# Reading the interface of a minibinder against an anti-sigma factor antagonist

The surface covered on the target, an anti-sigma factor antagonist, is mostly helical, with small polar side chains beside a hydrophobic patch and loops at the edges. A 93-residue minibinder lays two helices across it.

Target sequence: MSVDRADPDTAVIRVSGDLAYTTASPLHAEIDRALQARPGLLVLDFAGLQFIDSTGLSVIVHAWREGQKSGIVLRLRAVPRFLETILDMTGVTGLLARPVGPGAPVTSEPDGQPTVTA

Starting binder sequence: SLIERRIRRYKRQKYALLQEAFKKEQAFNKIFNKLKRRAARGGGSEEGALSEETREKVLQAFLRFYDERQVLLRKISVLERKIRRLERERRRQ

Here is the predicted structure of the unmutated complex.
């Protein structure tokens, strides 16, 4: 429903209702837009979340993957018990616990990055 | 026409990729639902809990399904662009 930026370095996306096949695309787009702003921290707030399926779970993984590429920390907030259980069963909890360190994103600035040259 | 034949060929290819992406989504949902049922039976007890090794295997399988689906979706996007270009050319004829 809303994106909240209490701090310029932090983007907060509040997720409510169902996060499933028919409702996942708007959230996917919001996440991509938030990541393009290159915040230091992206927070997904699930206080209003009522249901999730595997498509919804894949959006969370997408946020993590893209954050890792860009050096952006992903955090989940207000995770309901049912989502906590799903994250644990699928191993996603361990994935999200990994630090976003200098080694995960490209630490090579232009000088060290092997860009496919012309 | 030759343009219409090429459009039909690309649409068939796109449809086949959409079917494969849907098949992967169905397969992933079956795994997901099986894990949910297992957790419900074990109630989070030690007897129903997955080992750390098994959790890692589940995670890697999930990431593989995610990656494979993303590849298919990118291929579909390429075909959509090719189809739109040919449809524009057909309209000019």
């Amino acid at each position: 429903m809303s994106v909240d930026r209490a701090d310029p370095d932090t983007a907060v996306i509040r997720v409510s209702g169902d996060l499933a096949y028919t409702t996942a695309s708007p959230l996917h787009a919001e996440i991509d837009r938030a990541l393009q702003a290159r915040p230091g921290l992206l927070v997904l707030d699930f206080a209003g979340l009522q249901f999730i399926d595997s498509t919804g779970l894949s959006v969370i993984v997408h946020a993590w993957r893209e954050g890792q590429k860009s050096g952006i920390v992903l955090r989940l907030r207000a995770v309901p018990r049912f989502l906590e259980t799903i994250l644990d069963m699928t191993g996603v909890t361990g994935l999200l616990a990994r630090p976003v360190g200098p080694g995960a994103p490209v630490t090579s600035e232009p000088d060290g990055q092997p860009t496919v040259t012309a | 026409s030759l343009i219409e034949r090429r459009i039909r060929r690309y649409k068939r290819q796109k449809y086949a990729l959409l079917q494969e992406a849907f098949k992967k989504e169905q397969a992933f949902n079956k795994i997901f639902n099986k894990l949910k049922r297992r957790a419900a039976r074990g109630g989070g007890s030690e007897e129903g809990a997955l080992s750390e090794e098994t959790r890692e295997k589940v995670l890697q399988a999930f990431l593989r399904f995610y990656d494979e689906r993303q590849v298919l979706l990118r291929k579909i996007s390429v075909l959509e662009r090719k189809i739109r270009r040919l449809e524009r050319e057909r309209r000019r004829q």

Binder helix 1 places Asn29 against target Ser54, and Phe32 against target Leu57 and Ile86. Helix 2 brings Phe62 and Tyr66 alongside target Ser58. All structures and binding effects here are computed, not measured in a laboratory. Each variant is compared with the parent, the best design so far, and its mutations are kept only if it becomes the new parent.

## Where the two helices meet the target

Variant L63Y is predicted to enhance affinity. Binder Leu63 only grazes the target, whereas tyrosine rests against target Val61, Trp64 and Arg65, plausibly because its ring spans more surface. The pose also shifts, bringing binder Leu35 onto target Ile86 and drawing binder Leu59 away from target Gly91 and Leu95. This variant becomes the parent.

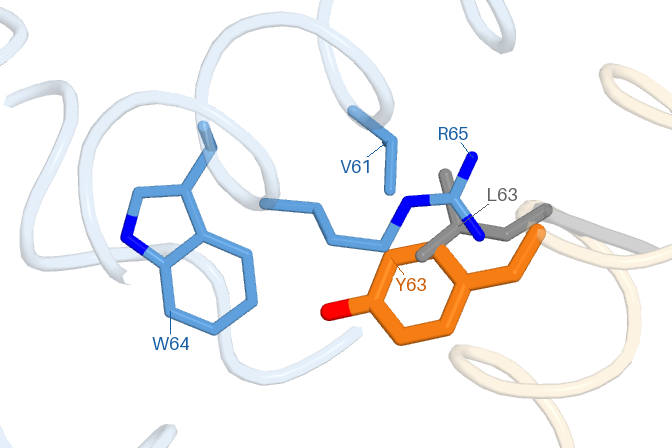
L63Y beside target Val61, Trp64 and Arg65 (blue), with the old side chain (gray) overlaid on the pose of the new one (orange). In every panel, a dashed line is a polar contact in that particular model; the description keeps to bonds found in a majority of the models.

For N29F with K36H, the predicted effect on binding is strongly unfavorable. In the parent, Asn29 hydrogen-bonds to target Ser54 and Lys36 lies against target Ile86. The variant cannot be placed reliably on the target. A bulky ring may suit the polar site poorly, but either mutation could be responsible.

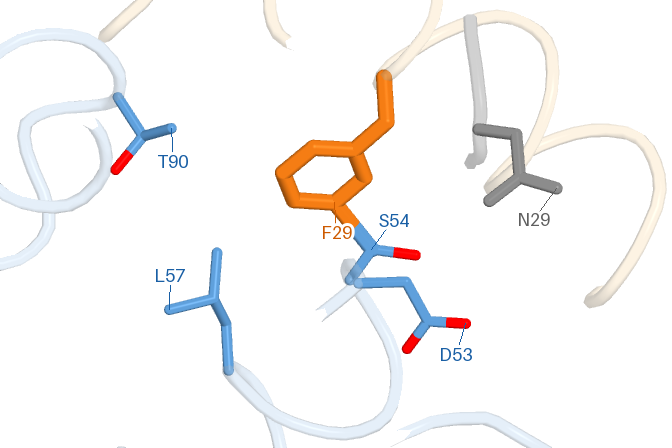
N29F with target Asp53, Ser54, Leu57 and Thr90.

Here is what F65Y is expected to do: leave affinity about the same. Both rings sit against target Thr55 and Ser58, and tyrosine adds a hydrogen bond to Thr55. That bond may only repay the cost of taking the hydroxyl out of water.

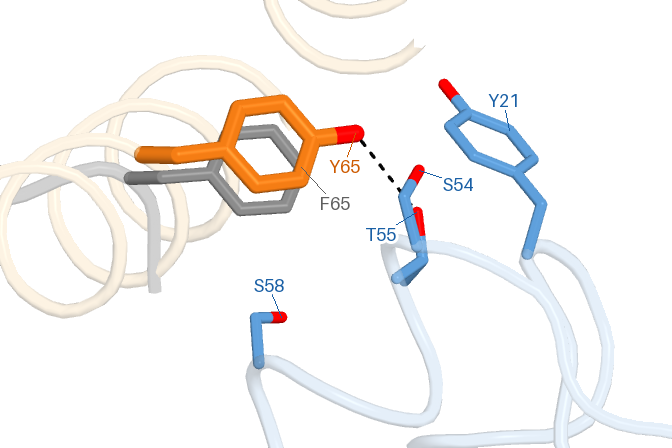
F65Y with target Tyr21, Ser54, Thr55 and Ser58.

With F22Y and F65A, predicted binding gets neither stronger nor weaker. Binder position 22 has no lasting contact in either form. Alanine gives up the packing against target Thr55 and Ser58, and binder Arg69 leaves target Tyr21, so these contacts appear dispensable in this parent.

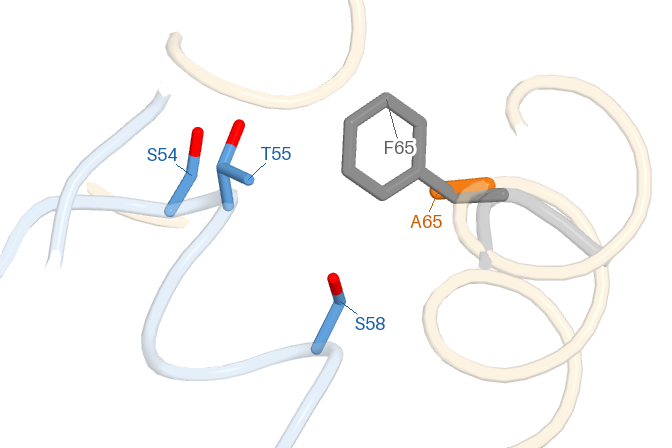
F65A with target Ser54, Thr55 and Ser58.

The variant combining L35F and G44S is predicted to lower affinity sharply. Binder Leu35 nestles against target Ile86 and Thr90, while Gly44, in the binder's loop, only brushes target Thr85. No dependable pose emerges for the variant. Crowding by the ring or lost loop flexibility could explain this.

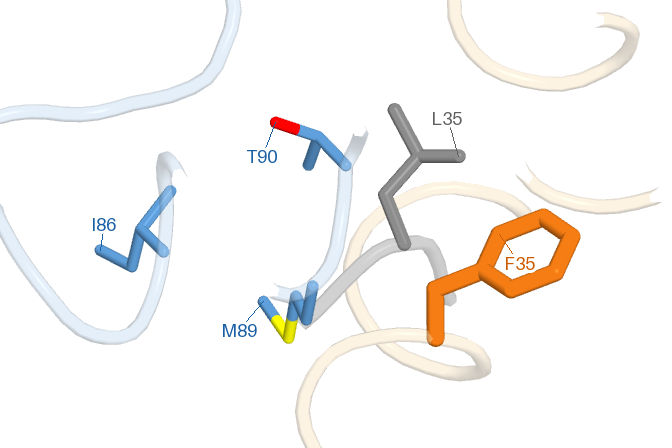
L35F with target Ile86, Met89 and Thr90.

## Around target Asp53, Ser54 and Thr55

For E25H with F28Q, the computed effect on binding is strongly favorable. Binder Glu25 holds a negative charge close to target Asp53. Histidine keeps the contact with target Tyr21, lies against Asp53 and hydrogen-bonds to Ser54 and Thr55. Binder Gln28 touches target Ser54 as phenylalanine does, and binder Asn29 engages that serine more fully, although binder Phe62 leaves target Val61. Relief of charge repulsion is a reasonable inference, but neither mutation is tested alone. Both enter the parent.

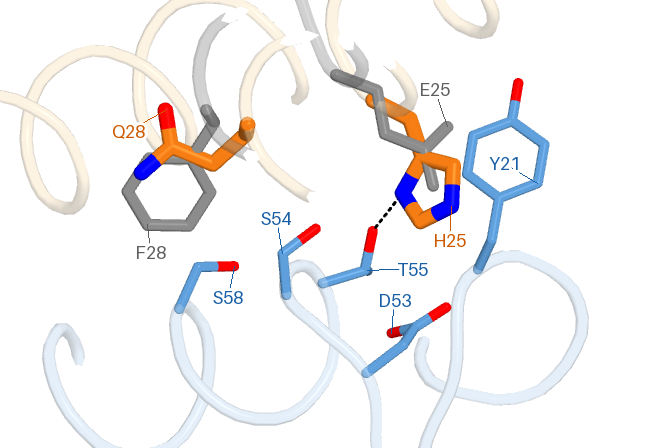
E25H and F28Q with target Tyr21, Asp53, Ser54, Thr55 and Ser58.

Here is what F65T does in the model: it lowers affinity. Threonine loses the ring's contacts with target Thr55 and Ser58. Since alanine loses them without penalty in the earlier parent, contacts alone do not explain this. Threonine's branched side chain may suit the helix poorly, or the ring may matter more in this parent.

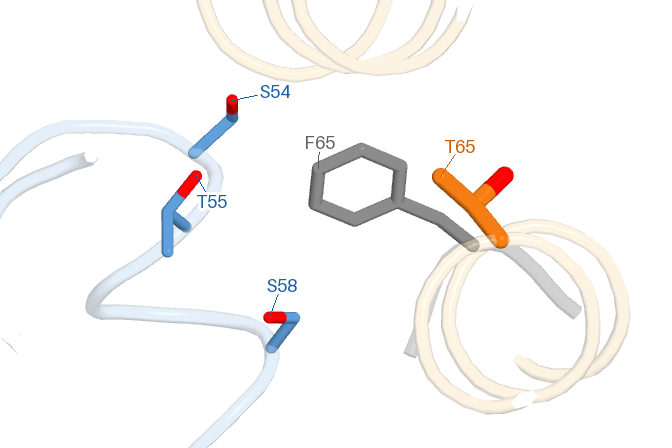
F65T with target Ser54, Thr55 and Ser58.

The expected effect of Q28Y with N29L is weaker binding. Both new side chains only skim target Ser54, and leucine cannot reproduce asparagine's side-chain hydrogen bonds. Binder His25 also loses its hold on target Asp53 and Ser54. New packing by binder Leu59 and Phe65 apparently fails to compensate for the disrupted polar network.

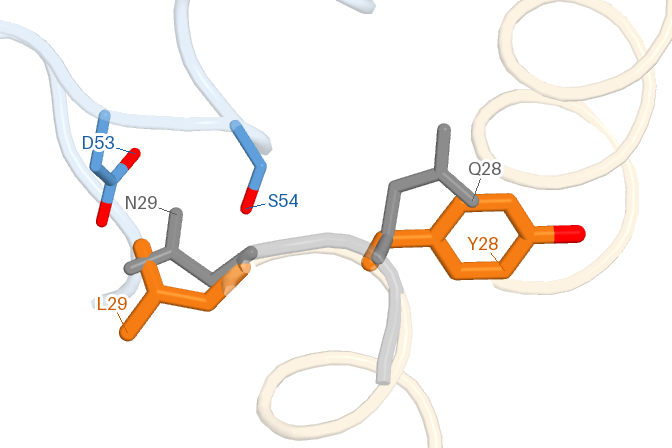
N29L and Q28Y with target Asp53 and Ser54.

The variant combining N29E and F65Y is modelled as affinity-enhancing. Binder Glu29 hydrogen-bonds to the side chain and backbone of target Ser54, and binder Tyr65 adds a bond to target Thr55. Binder Leu59 also reaches target Trp64. The gain comes despite Glu29 lying near the like charge of target Asp53, and binder His25 losing contacts with Asp53 and Ser54. F65Y alone is neutral in an earlier parent, which hints at a role for N29E without isolating it. Both are carried forward.

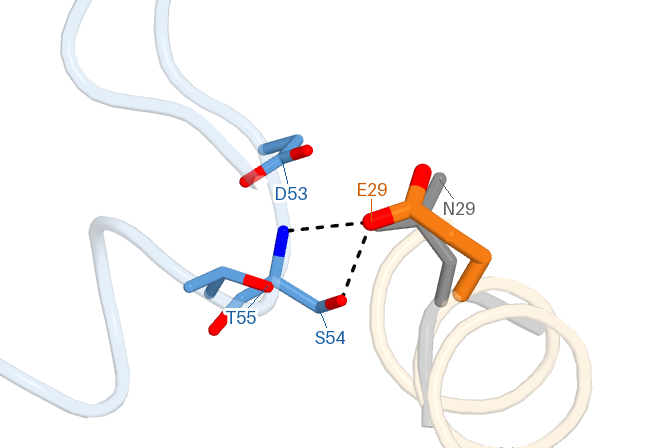
N29E with target Asp53, Ser54 and Thr55.

## Helix 2 and the rim of the interface

For R55E, the predicted effect on binding is essentially null. Binder Arg55 lies along target Met89, Thr90 and Gly91, while glutamate retains only Met89. Binder Leu59 trades target Trp64 for Val92. Tolerance of a charge reversal suggests that charge matters little here.

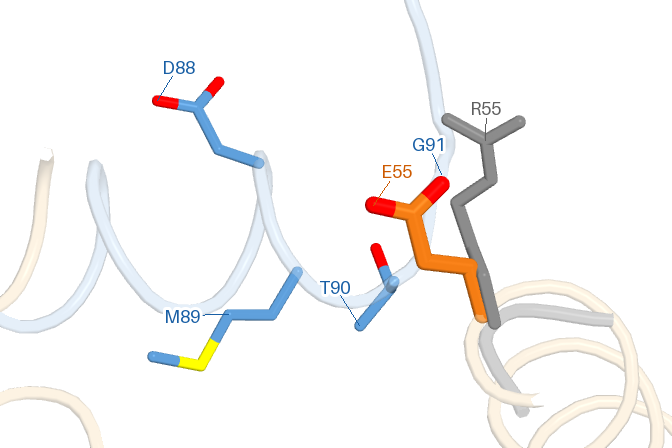
R55E with target Asp88, Met89, Thr90 and Gly91.

Together, Y63Q and Y66F keep predicted affinity about unchanged. Binder Gln63 holds target Val61 and Arg65 but not Trp64. Binder Phe66 preserves the ring's packing while giving up hydrogen bonds to target His28 and His62, and binder Gln70 picks up contact with His28. Neither tyrosine seems indispensable.

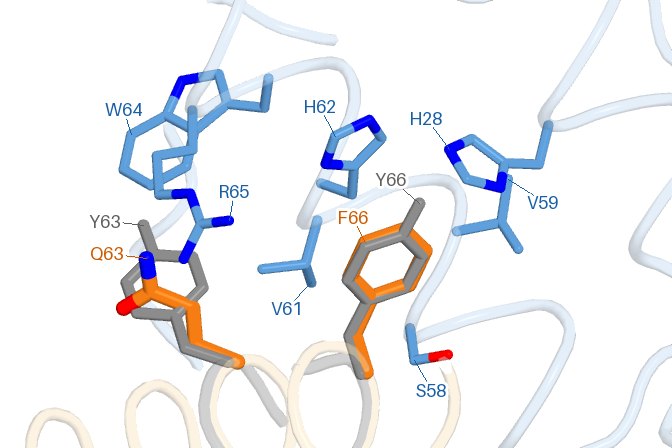
Y66F and Y63Q with target His28, Ser58, Val59, Val61, His62, Trp64 and Arg65.

With L59S and Y66Q, binding is expected to get weaker. Binder Ser59 no longer reaches target Trp64. Binder Gln66 stays against target Ser58 and His62 but loses His28, Val59 and the hydrogen bonds. Reduced hydrophobic coverage is a possible cause, though the pair does not reveal which position matters.

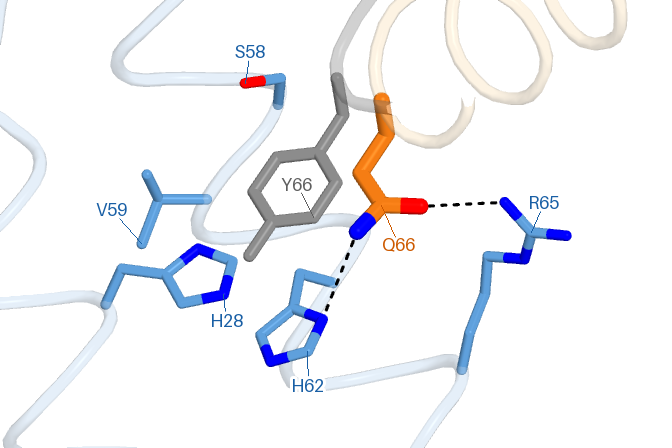
Y66Q with target His28, Ser58, Val59, His62 and Arg65.

The variant combining Q28I and R55K is predicted to preserve affinity. Binder Ile28 still leans on target Ser54, suggesting that this position need not be polar. Binder Lys55 keeps target Met89 and Thr90 but releases Gly91, and binder Gln70 gains a hydrogen bond to target His28.

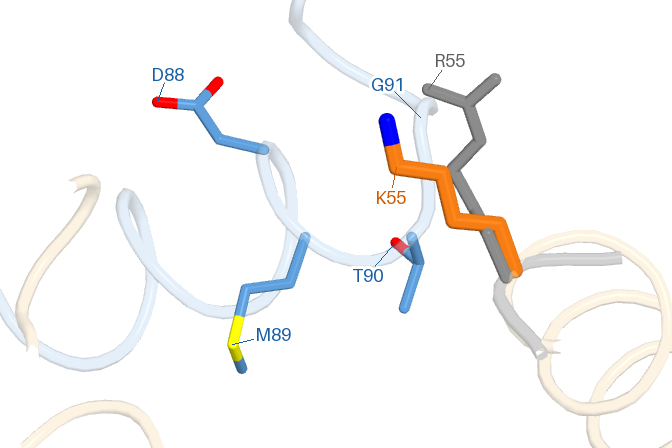
R55K with target Asp88, Met89, Thr90 and Gly91.

For F22R with R38H, the computed effect on binding is negligible. In this parent, Phe22 has packing and a backbone hydrogen bond with target Tyr21, which arginine scarcely reaches. Binder His38 preserves the contact with target Met89. The grip of position 22 therefore seems to contribute little.

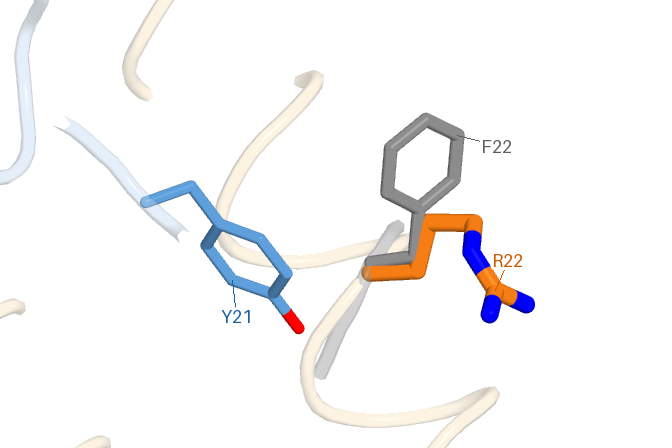
F22R with target Tyr21.

Here is what R55K and Y66A do together: they leave modelled affinity about level. Lysine again releases target Gly91, and alanine retains only target Ser58 from tyrosine's broad footprint. Other contacts may compensate, as binder Leu59 and Phe62 settle on target Val61 and binder Arg69 hydrogen-bonds to target Ser25.

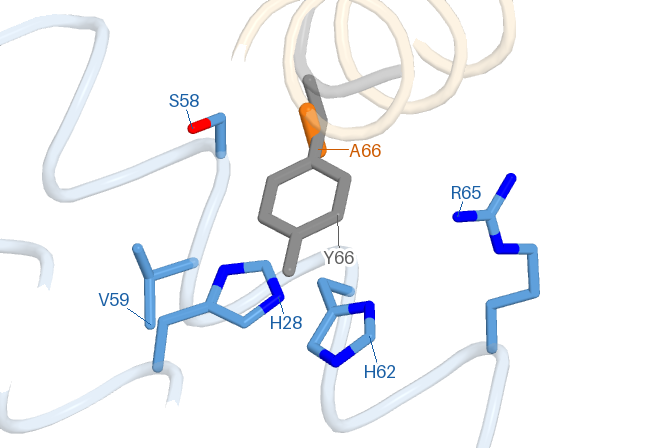
Y66A with target His28, Ser58, Val59, His62 and Arg65.

## The target's hydrophobic patch and its histidines

The expected result of L50M is neither stronger nor weaker binding. Either side chain in the binder's loop rests against target Met89, as befits an exchange between similar hydrophobic residues. Binder Phe32 loses contact with target Ile86 at no evident cost.

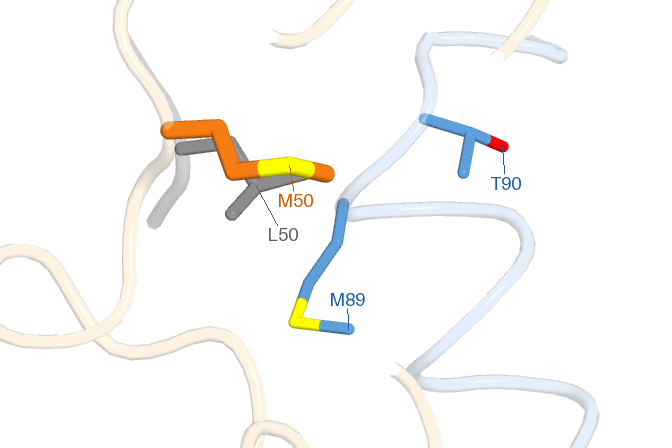
L50M with target Met89 and Thr90.

The variant combining F32Y and R55K is modelled as affinity-preserving. Binder Tyr32 keeps the ring's contacts with target Asp53, Ser54, Leu57 and Ile86, adding packing and a hydrogen bond at Ile52, whose backbone is the partner. Binder Lys55 retains only target Met89, and binder Lys36 leaves target Phe82. These changes may cancel, or each may be small.

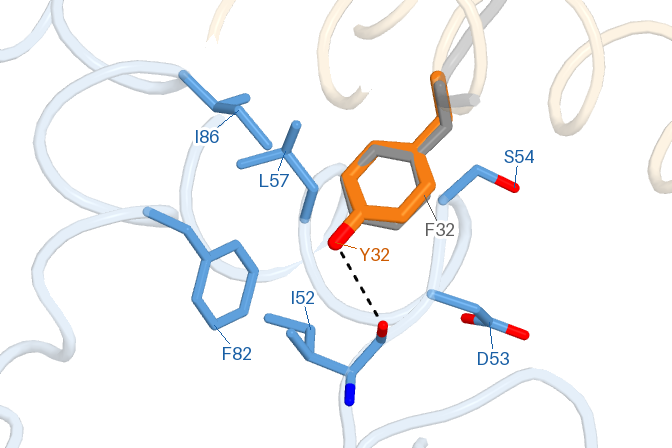
F32Y with target Ile52, Asp53, Ser54, Leu57, Phe82 and Ile86.

For Y66A alone, the predicted effect on binding is about null. Contacts with target His28, Val59 and His62 vanish, while binder Phe62, Arg69 and Gln70 gain target Val61, Ser25 and His28, respectively. A well-connected residue can thus be replaceable. This also points toward L59S in the earlier loss with Y66Q, although glutamine need not behave like alanine.

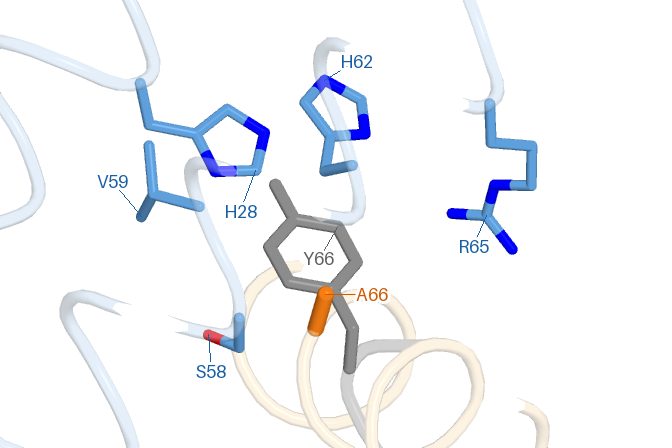
Y66A beside target His28, Ser58, Val59, His62 and Arg65.

Together, L35T and Y66H lower predicted affinity greatly. Binder Leu35 fits against target Ile86 and Met89, whereas threonine makes only glancing contact, and binder Arg38 and Ala39 come away from target Met89 and Thr85. Binder His66 still touches target His28 and His62, hydrogen-bonding to the latter. Because position 66 tolerates alanine, lost hydrophobic packing at 35 is the likelier cause, though it is not isolated.

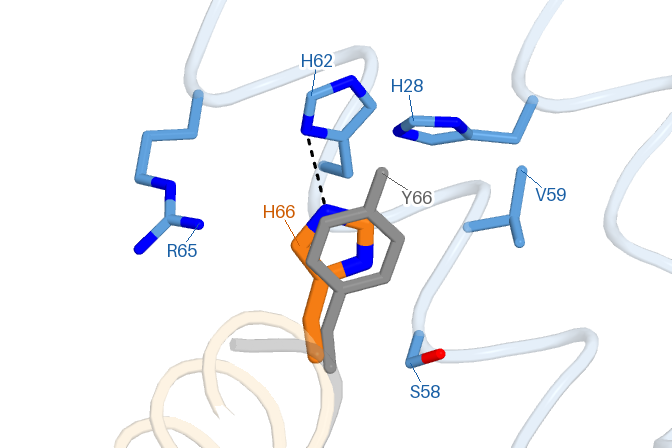
Y66H with target His28, Ser58, Val59, His62 and Arg65.

## The whole interface

The best design carries E25H, F28Q, N29E, L63Y and F65Y. It is predicted to bind far better than the start, and its interface is modelled with confidence.

Final binder sequence: SLIERRIRRYKRQKYALLQEAFKKHQAQEKIFNKLKRRAARGGGSEEGALSEETREKVLQAFYRYYDERQVLLRKISVLERKIRRLERERRRQ

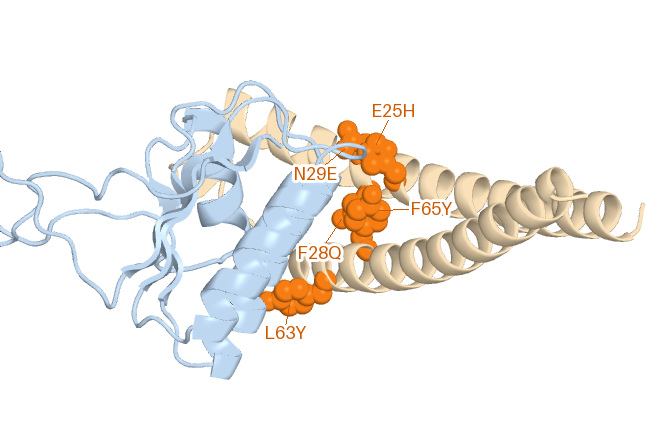
The final complex, with the target pale blue, the binder pale orange and side chains that differ from the start as orange spheres.

The predictions favor polar partners for target Asp53, Ser54 and Thr55: histidine over glutamate at binder position 25, introduced together with Gln28, and a hydrogen-bonding side chain such as glutamate or asparagine at 29. For the hydrophobic surface, they favor keeping leucine at binder position 35 and probably at 59. Position 32 accepts phenylalanine or tyrosine, and binder Phe62 sits centrally but is untested. At binder position 63, tyrosine outperforms leucine against target Val61, Trp64 and Arg65, and glutamine also appears acceptable.

Binder positions 22, 55 and 66 tolerate quite different side chains. The predictions argue against threonine at 65 and, on the evidence of paired mutations, against hydrophobic residues at 29, phenylalanine or threonine at 35, and serine at 59.